Student: The target has a single tyrosine, set in a strand at the site we are discussing. The protein is a YueH family member from Salinicoccus, possibly just one domain, with this sequence: MFQTTSSIEGQSMPVFIQEAHSRGTFIISLPDIHFSIEYPQSLTSEEQIETLVLHLFSMMDENQAEAVARDIVHAISRK

The binder is a nanobody, and it starts as: QVQLVESGGGLVQAGGSLRLSCGASGTIFDISYNGWYRQASGKQRELVASILGAERIKYADSVKGRFTISRDNAKNTVYLQMNSLKPEDTAVYYCKAFTIDGNTLYEYWGQGTQVTVSS

Structure prediction before any mutation:
């Protein structure tokens, strides 16, 4: 598990990223907004962005959802 | 169980058009993401076009202006209209869908349909 941050309306929020090795998935959590999702590690970076945006749409506007999604996926790529 | 079935592939001359269809079988209509991917012989599979929800559409740069993804909600079918086809579009085309059940994403792939563009 590792942690990064993302900005939502100018507020820095923790993002927790777990690798579920036995399942081959990432588990992504932003507890401050009660968000979590699990998806396959085999997804390309673009697919991961779309998956995160899909789940974040109900909580924020699309531009914010995309920015948060790109922050998360960038952190995964640098790991 | 969701199964994706592609159709509409075939042999076509350069400059021609094909329309690919992808239907979902089963009772799941909660598919929020559909993507078309292609894999040419000896190459990695690549995203061609995707549609998320009603209005978020993306295309690979190599197909922008020539290919159009669309969805018919009444038929629960996604389409890829391919115009101005080039030999480099030759590939097996795959339909993909995502569903989310609780906090878990599930992905589904079709079997693929061959598109061959001759000069």
């Amino acid at each position: 598990m590792f942690q990064t941050t993302s900005s939502i309306e100018g507020q820095s929020m923790p993002v927790f990223i777990q690798e579920a090795h036995s399942r081959g998935t990432f588990i992504i959590s932003l507890p401050d907004i009660h968000f979590s999702i699990e998806y396959p590690q085999s997804l390309t970076s673009e697919e991961q962005i779309e998956t995160l945006v899909l789940h974040l749409f109900s909580m924020m506007d699309e531009n914010q959802a995309e920015a948060v999604a790109r922050d998360i996926v960038h952190a995964i790529s640098r790991k | 169980q969701v199964q994706l079935v592609e159709s509409g592939g075939g042999l076509v001359q350069a400059g021609g058009s094909l329309r690919l269809s992808c239907g979902a079988s089963g009772t799941i209509f909660d598919i929020s993401y559909n993507g078309w991917y292609r894999q040419a012989s000896g190459k990695q599979r690549e995203l061609v076009a995707s549609i998320l929800g009603a209005e978020r559409i993306k295309y690979a740069d190599s197909v922008k202006g020539r290919f159009t993804i669309s969805r018919d909600n009444a038929k629960n079918t996604v389409y890829l209209q391919m115009n101005s086809l080039k030999p480099e579009d030759t590939a097996v085309y795959y339909c993909k869908a995502f569903t989310i059940d609780g906090n878990t994403l599930y992905e589904y792939w079709g079997q693929g349909t061959q598109v061959t563009v001759s000069s």

Tutor: That tyrosine is the target's Y39, with both chains numbered sequentially and no antibody scheme applied. Every structure and every conclusion about binding here is computed, not measured. Each variant mutates the best binder so far, called the reference. The starting design has no dependable pose, so its contacts are unknown.

Student: Take Y33L in CDR1 together with L105F in CDR3. What is the predicted consequence for binding?

Tutor: Decline. One position loses an aromatic ring and the other gains one, but the pose remains uncertain and I cannot separate their effects. The start stays the reference.

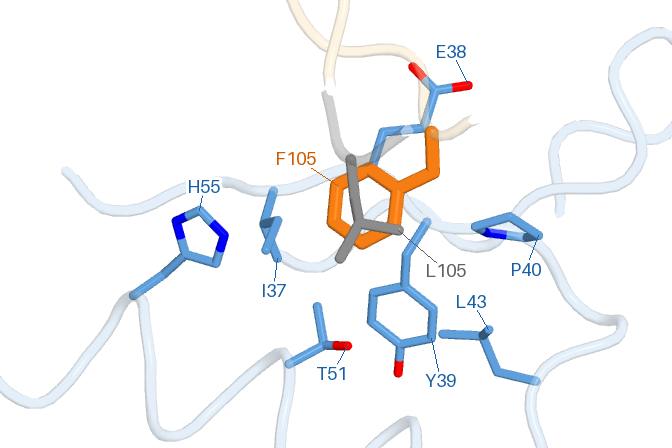
L105F near target Y39, P40 and T51, with the old side chain gray, the new one orange and target residues blue. These views use one predicted model apiece and draw its polar contacts as dashes; a bond that most other predictions lack is treated as absent in the text.

Student: What happens to binding when the binder carries N103L, in CDR3?

Tutor: It is predicted to deteriorate. Leucine replaces a polar amide with hydrocarbon, but without a reliable pose no contact explains the loss.

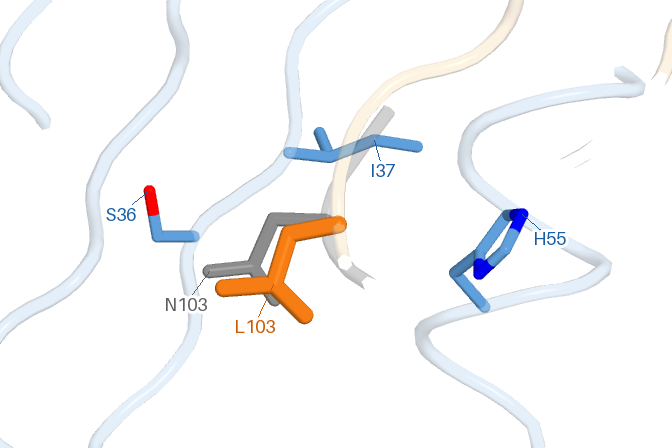
N103L with target S36, I37 and H55.

Student: How does recognition respond to R56V in CDR2 combined with F98V in CDR3?

Tutor: Predicted recognition suffers. A positive charge and an aromatic ring go at once, and the placement is still unsettled, so neither can be singled out.

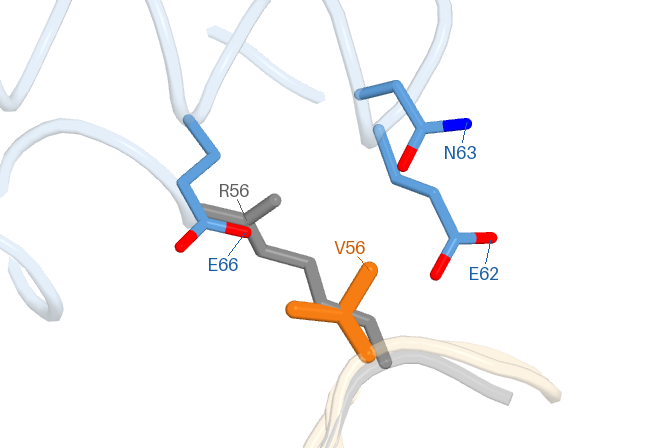
R56V with target E62, N63 and E66, the old binder laid onto the new pose.

Student: For Y33R, which puts a charge in CDR1, which way does binding move?

Tutor: Downward, in the prediction. The target is rich in glutamates, yet an arginine here yields no trustworthy pose. Opposite charge alone is evidently not enough.

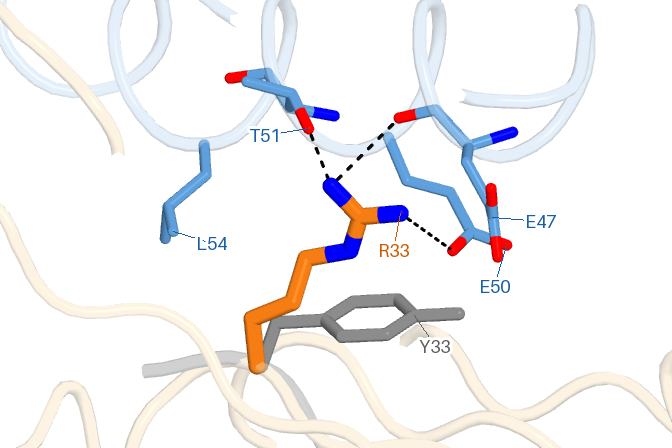
Y33R with target E47, E50, T51 and L54.

Student: Give me a verdict on the expected effect of R56S by itself.

Tutor: Decline. The pose is still unresolved, but both variants that remove R56 fare worse, which hints that its length or charge is useful.

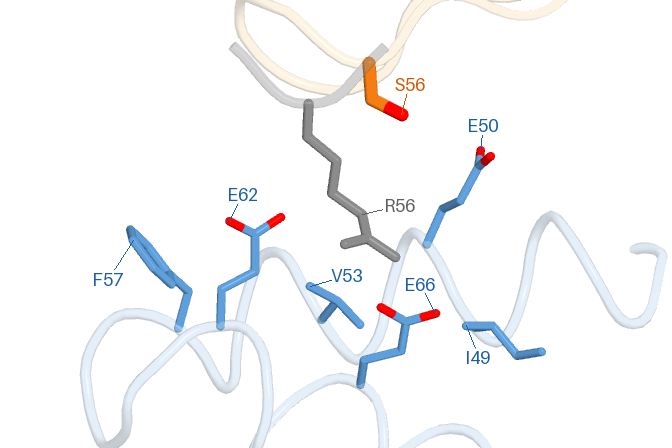
R56S with target E50, V53, E62 and E66.

Student: What happens with N103T, which keeps that position small and polar?

Tutor: Binding probably stays level, and the pose stays uncertain. Threonine seems better tolerated than leucine, but the reference is unchanged.

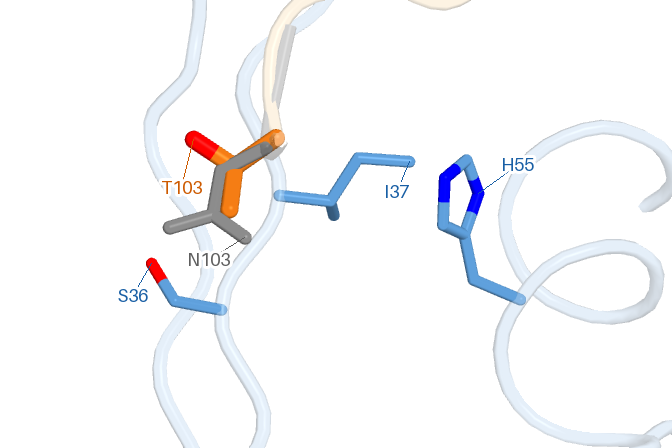
N103T with target S36, I37 and H55.

Student: Help me understand how L105Q, a polar swap in CDR3, affects recognition.

Tutor: Predicted recognition looks essentially the same. Neither leucine nor glutamine gives a definite placement here, so we keep the starting design.

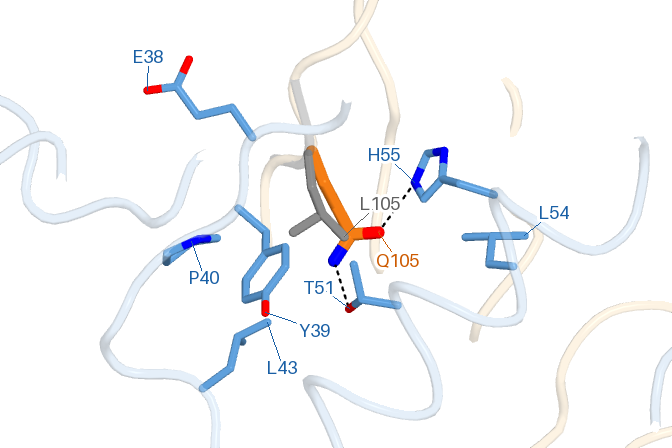
L105Q with target Y39, P40 and T51.

Student: L52V shortens a CDR2 side chain whose contacts are unknown. In which direction does binding go?

Tutor: Upward: predicted binding improves, and a credible pose appears. V52 rests against the target's E50 and L54, both helical residues. A shorter side chain may let CDR2 settle closer to that helix. This variant becomes the reference.

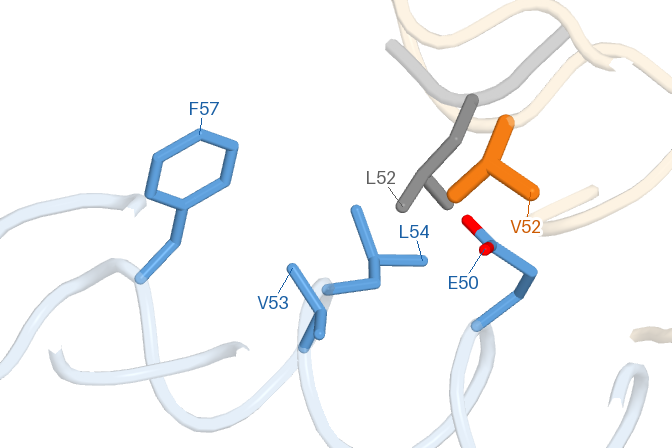
L52V with target E50, V53 and L54.

Student: V52K replaces that valine lying against target E50 and L54. What is the predicted consequence?

Tutor: Decline, and a large one. The pose is no longer reliable. Lysine could in principle pair with E50, but like leucine it may be too long for the space.

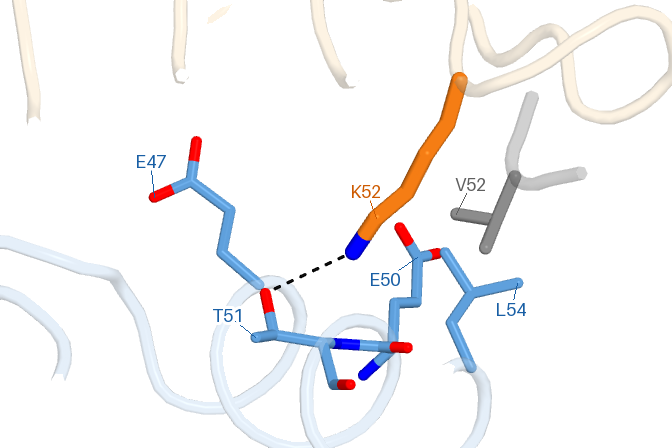
V52K with target E47, E50 and L54.

Student: Binder G53, in CDR2, just grazes target L54, and K96, in CDR3, forms a salt bridge with target E47. What happens with G53A plus K96R?

Tutor: Binding is predicted to deteriorate sharply, leaving no clear pose. Both changes look conservative, but alanine restricts the backbone and arginine presents its charge on a bulkier group. Either could be responsible.

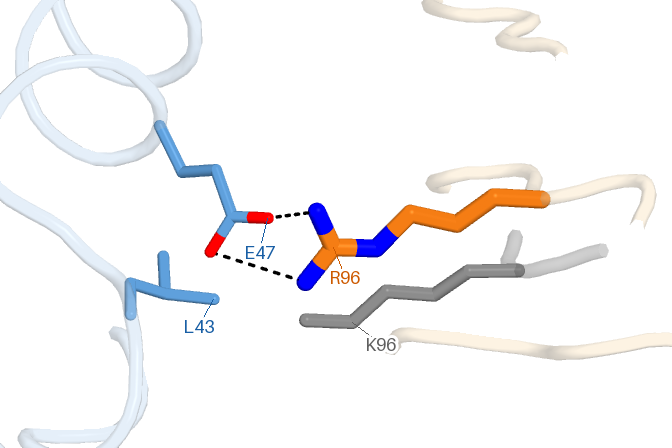
K96R with target L43 and E47.

Student: Binder R56 lies against target E50 and V53 and makes salt bridges to E50, E62 and E66. How does R56I affect recognition?

Tutor: Predicted recognition suffers badly, and the placement becomes uncertain. Isoleucine offers hydrocarbon but nothing for those glutamates. Along with the valine and serine results, this suggests the acidic cluster needs a long, positive partner.

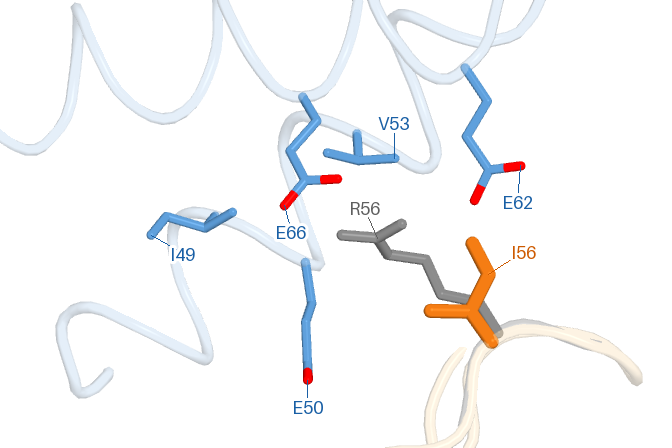
R56I with target E50, V53, E62 and E66.

Student: Binder E107, in CDR3, hydrogen bonds to S42 in a target loop. Which direction for E107M?

Tutor: Steeply downward in the prediction, with no dependable pose. Methionine has a similar reach but is a poor hydrogen-bond partner, so the loss of that polar link is a plausible cause.

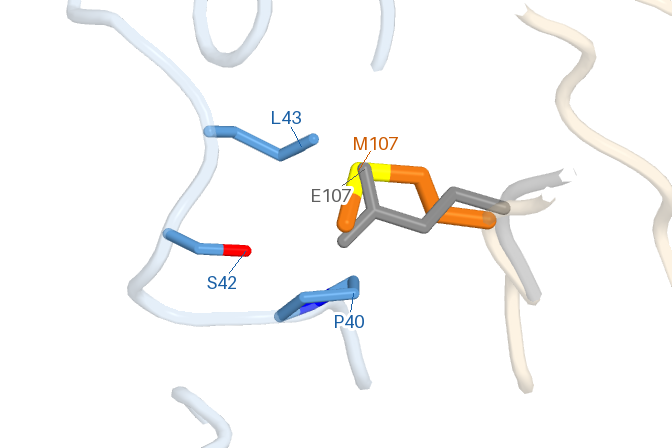
E107M with target P40, S42 and L43.

Student: Binder L105 touches target Y39, P40 and T51, and its backbone hydrogen bonds to the backbone of target E38. A verdict on the expected effect of L105V?

Tutor: Improvement. V105 keeps the backbone bond and those neighbours, and also meets target I37. Valine branches close to the backbone and favors strand geometry, unlike the leucine, glutamine and phenylalanine seen here, so it may steady CDR3 along the target's strand. This is the new reference.

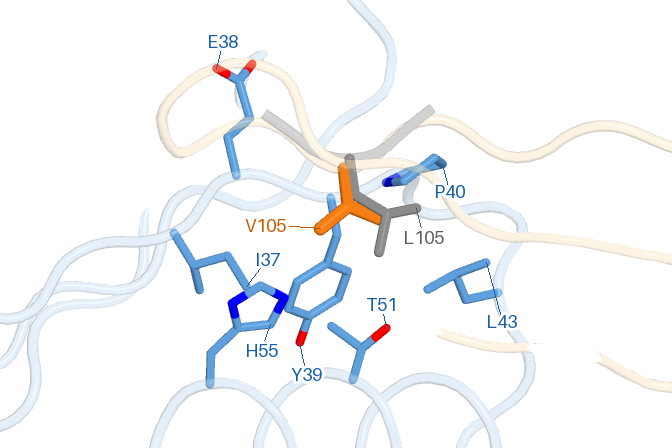
L105V with target I37, E38, Y39, P40 and T51.

Student: Binder V52 sits against target E50 and L54, while D101 in CDR3 has no lasting contact with the target. What happens with V52N and D101I together?

Tutor: Binding probably improves. N52 hydrogen bonds to both the side chain and the backbone of target E50, and binder R56 shifts its packing from E50 to E62. I101 still has no consistent contact. Asparagine may suit the spot by being compact and polar, while dropping an aspartate may help near an acidic target, so the credit cannot be divided. Both go into the reference.

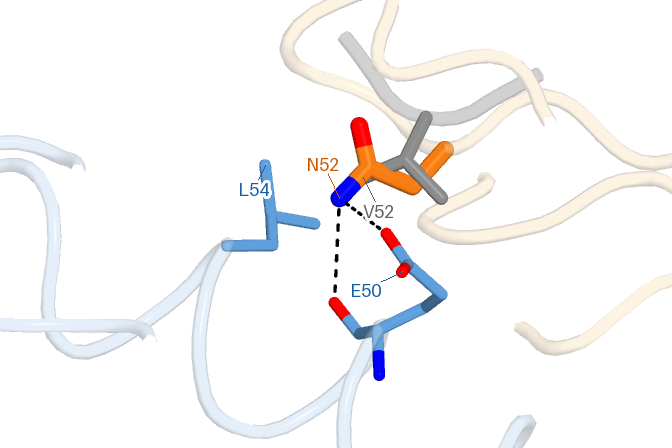
V52N with target E50 and L54.

Student: In this reference, binder E107 still hydrogen bonds to target S42. How does E107M affect recognition in this setting?

Tutor: Predicted recognition suffers heavily again. This time a pose survives, and M107 only brushes target P40, S42 and L43. The methionine apparently gives up the hydrogen bond without gaining useful packing.

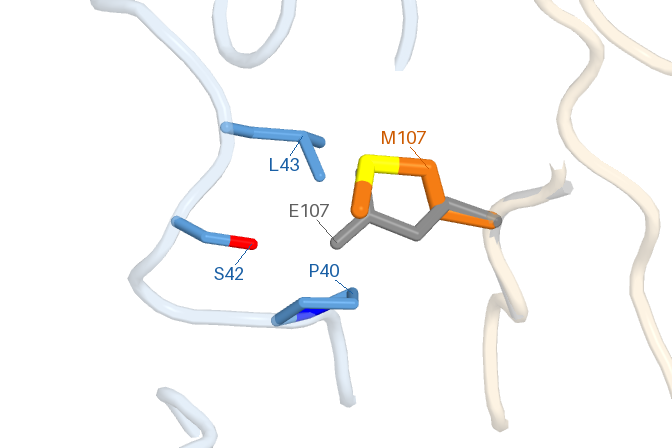
E107M with target P40, S42 and L43.

Student: Binder Y33 leans on target E47 and E50, and N52 hydrogen bonds to E50. Which way does binding go with Y33I and N52A?

Tutor: Far downward, as modelled, and the pose becomes doubtful. The ring and the amide both address E50, so removing them together may leave that helix poorly held. Their separate shares are unknown.

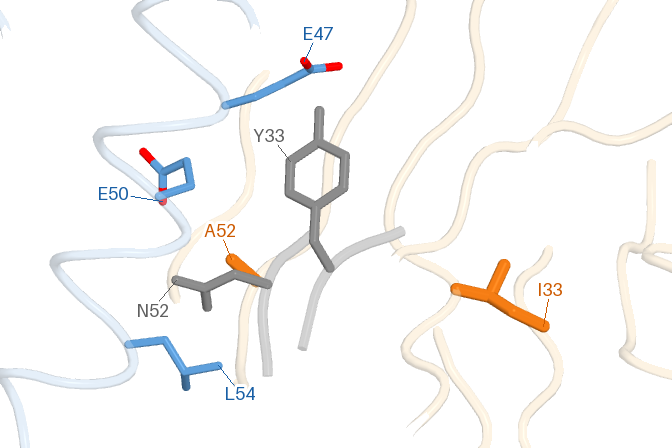
N52A and Y33I with target E47, E50 and L54, the variant laid onto the earlier design's pose.

Student: Now pair Y33F, at that same contact with target E47 and E50, with G53N, where the glycine skims target L54. The predicted consequence?

Tutor: Decline, by a wide margin. F33 hardly reaches E47, and N53 still only skims L54. Binder N52 loses its bond to the E50 backbone, while binder K58 comes to lie against E50. The missing hydroxyl may matter, or the lost glycine may distort CDR2. Neither is tested alone.

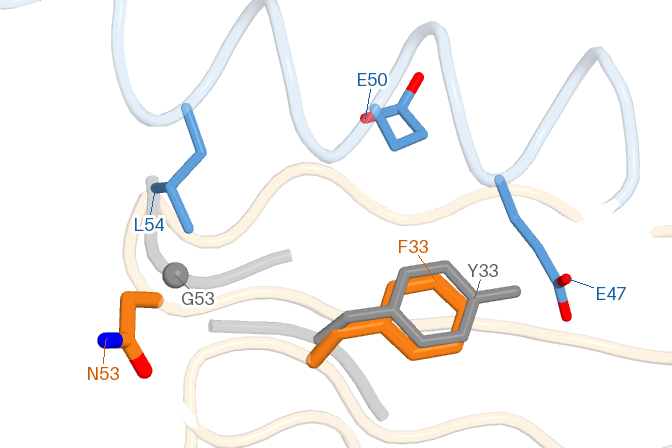
Y33F and G53N with target E47, E50 and L54.

Student: What happens with Y33G alone, removing the side chain that covers target E47 and E50?

Tutor: Binding is expected to deteriorate greatly, and no firm pose remains. Glycine strips away that contact surface and may loosen CDR1. Every variant replacing this tyrosine fares worse, so a large ring with a polar tip seems to suit the spot.

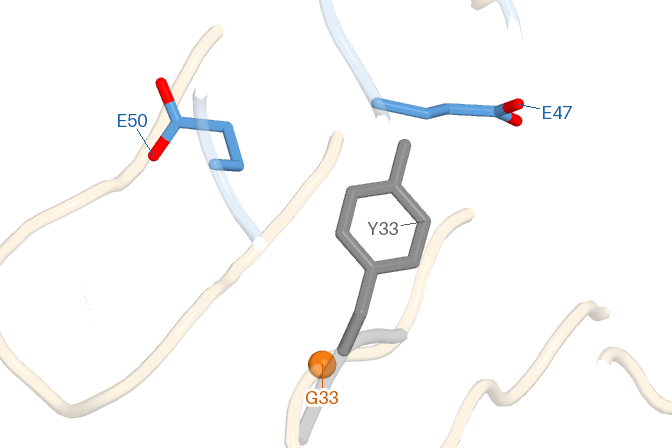
Y33G with target E47 and E50.

Student: Binder S32, in CDR1, makes only glancing contact with target L54 and H55. How does S32I affect recognition?

Tutor: Predicted recognition improves. I32 nestles against both residues, probably because its larger hydrophobic side chain covers leucine and histidine surface that serine scarcely reaches. It becomes the reference.

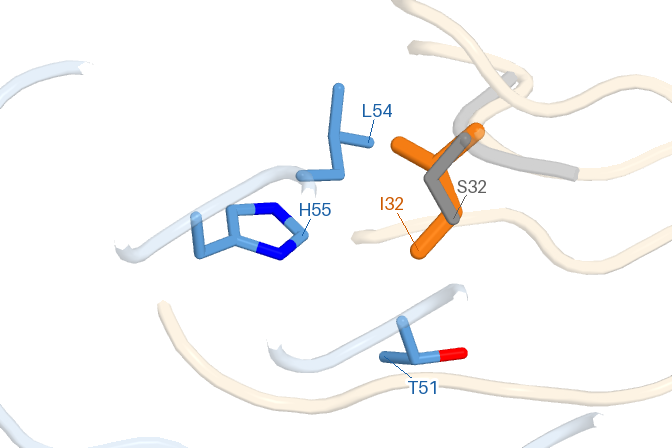
S32I with target T51, L54 and H55.

Student: Which design is best overall?

Tutor: That one, carrying S32I, L52N, D101I and L105V. It is predicted to bind far better than the start, with a confidently modelled interface. Its sequence is: QVQLVESGGGLVQAGGSLRLSCGASGTIFDIIYNGWYRQASGKQRELVASINGAERIKYADSVKGRFTISRDNAKNTVYLQMNSLKPEDTAVYYCKAFTIIGNTVYEYWGQGTQVTVSS

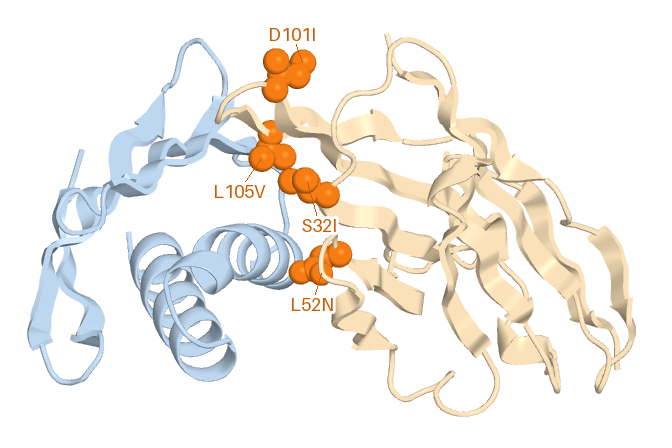
The final complex, with the target pale blue, the binder pale orange and side chains that differ from the start as orange spheres.

Student: So what does this target want from a binder?

Tutor: The predictions favor precisely placed charged and polar partners for its helical glutamates. Binder R56 bridges target E50, E62 and E66, and N52 bonds to the E50 backbone. Binder K96 pairs with target E47, framework Y37 hydrogen bonds to it, and Y33 covers both E47 and E50. Binder K58 also touches E50, though it lies near the like charge of target R70.

Beside those, the predictions favor hydrophobic side chains: binder I32 against target L54 and H55, I100 against H55, and F98 against L43 and E47. Along the target's strand, binder N103 and V105 make backbone hydrogen bonds with E38, and the short, branched V105 fits against target I37, Y39 and P40. Binder E107 supplies a hydrogen-bond acceptor for target S42.

In the binder, the predictions argue against long side chains at 52, replacing Y33, taking the charge from 56, and putting hydrophobic residues like leucine at 103 or methionine at 107. G53 and K96 are also safer kept, although the evidence for them comes only from paired mutations.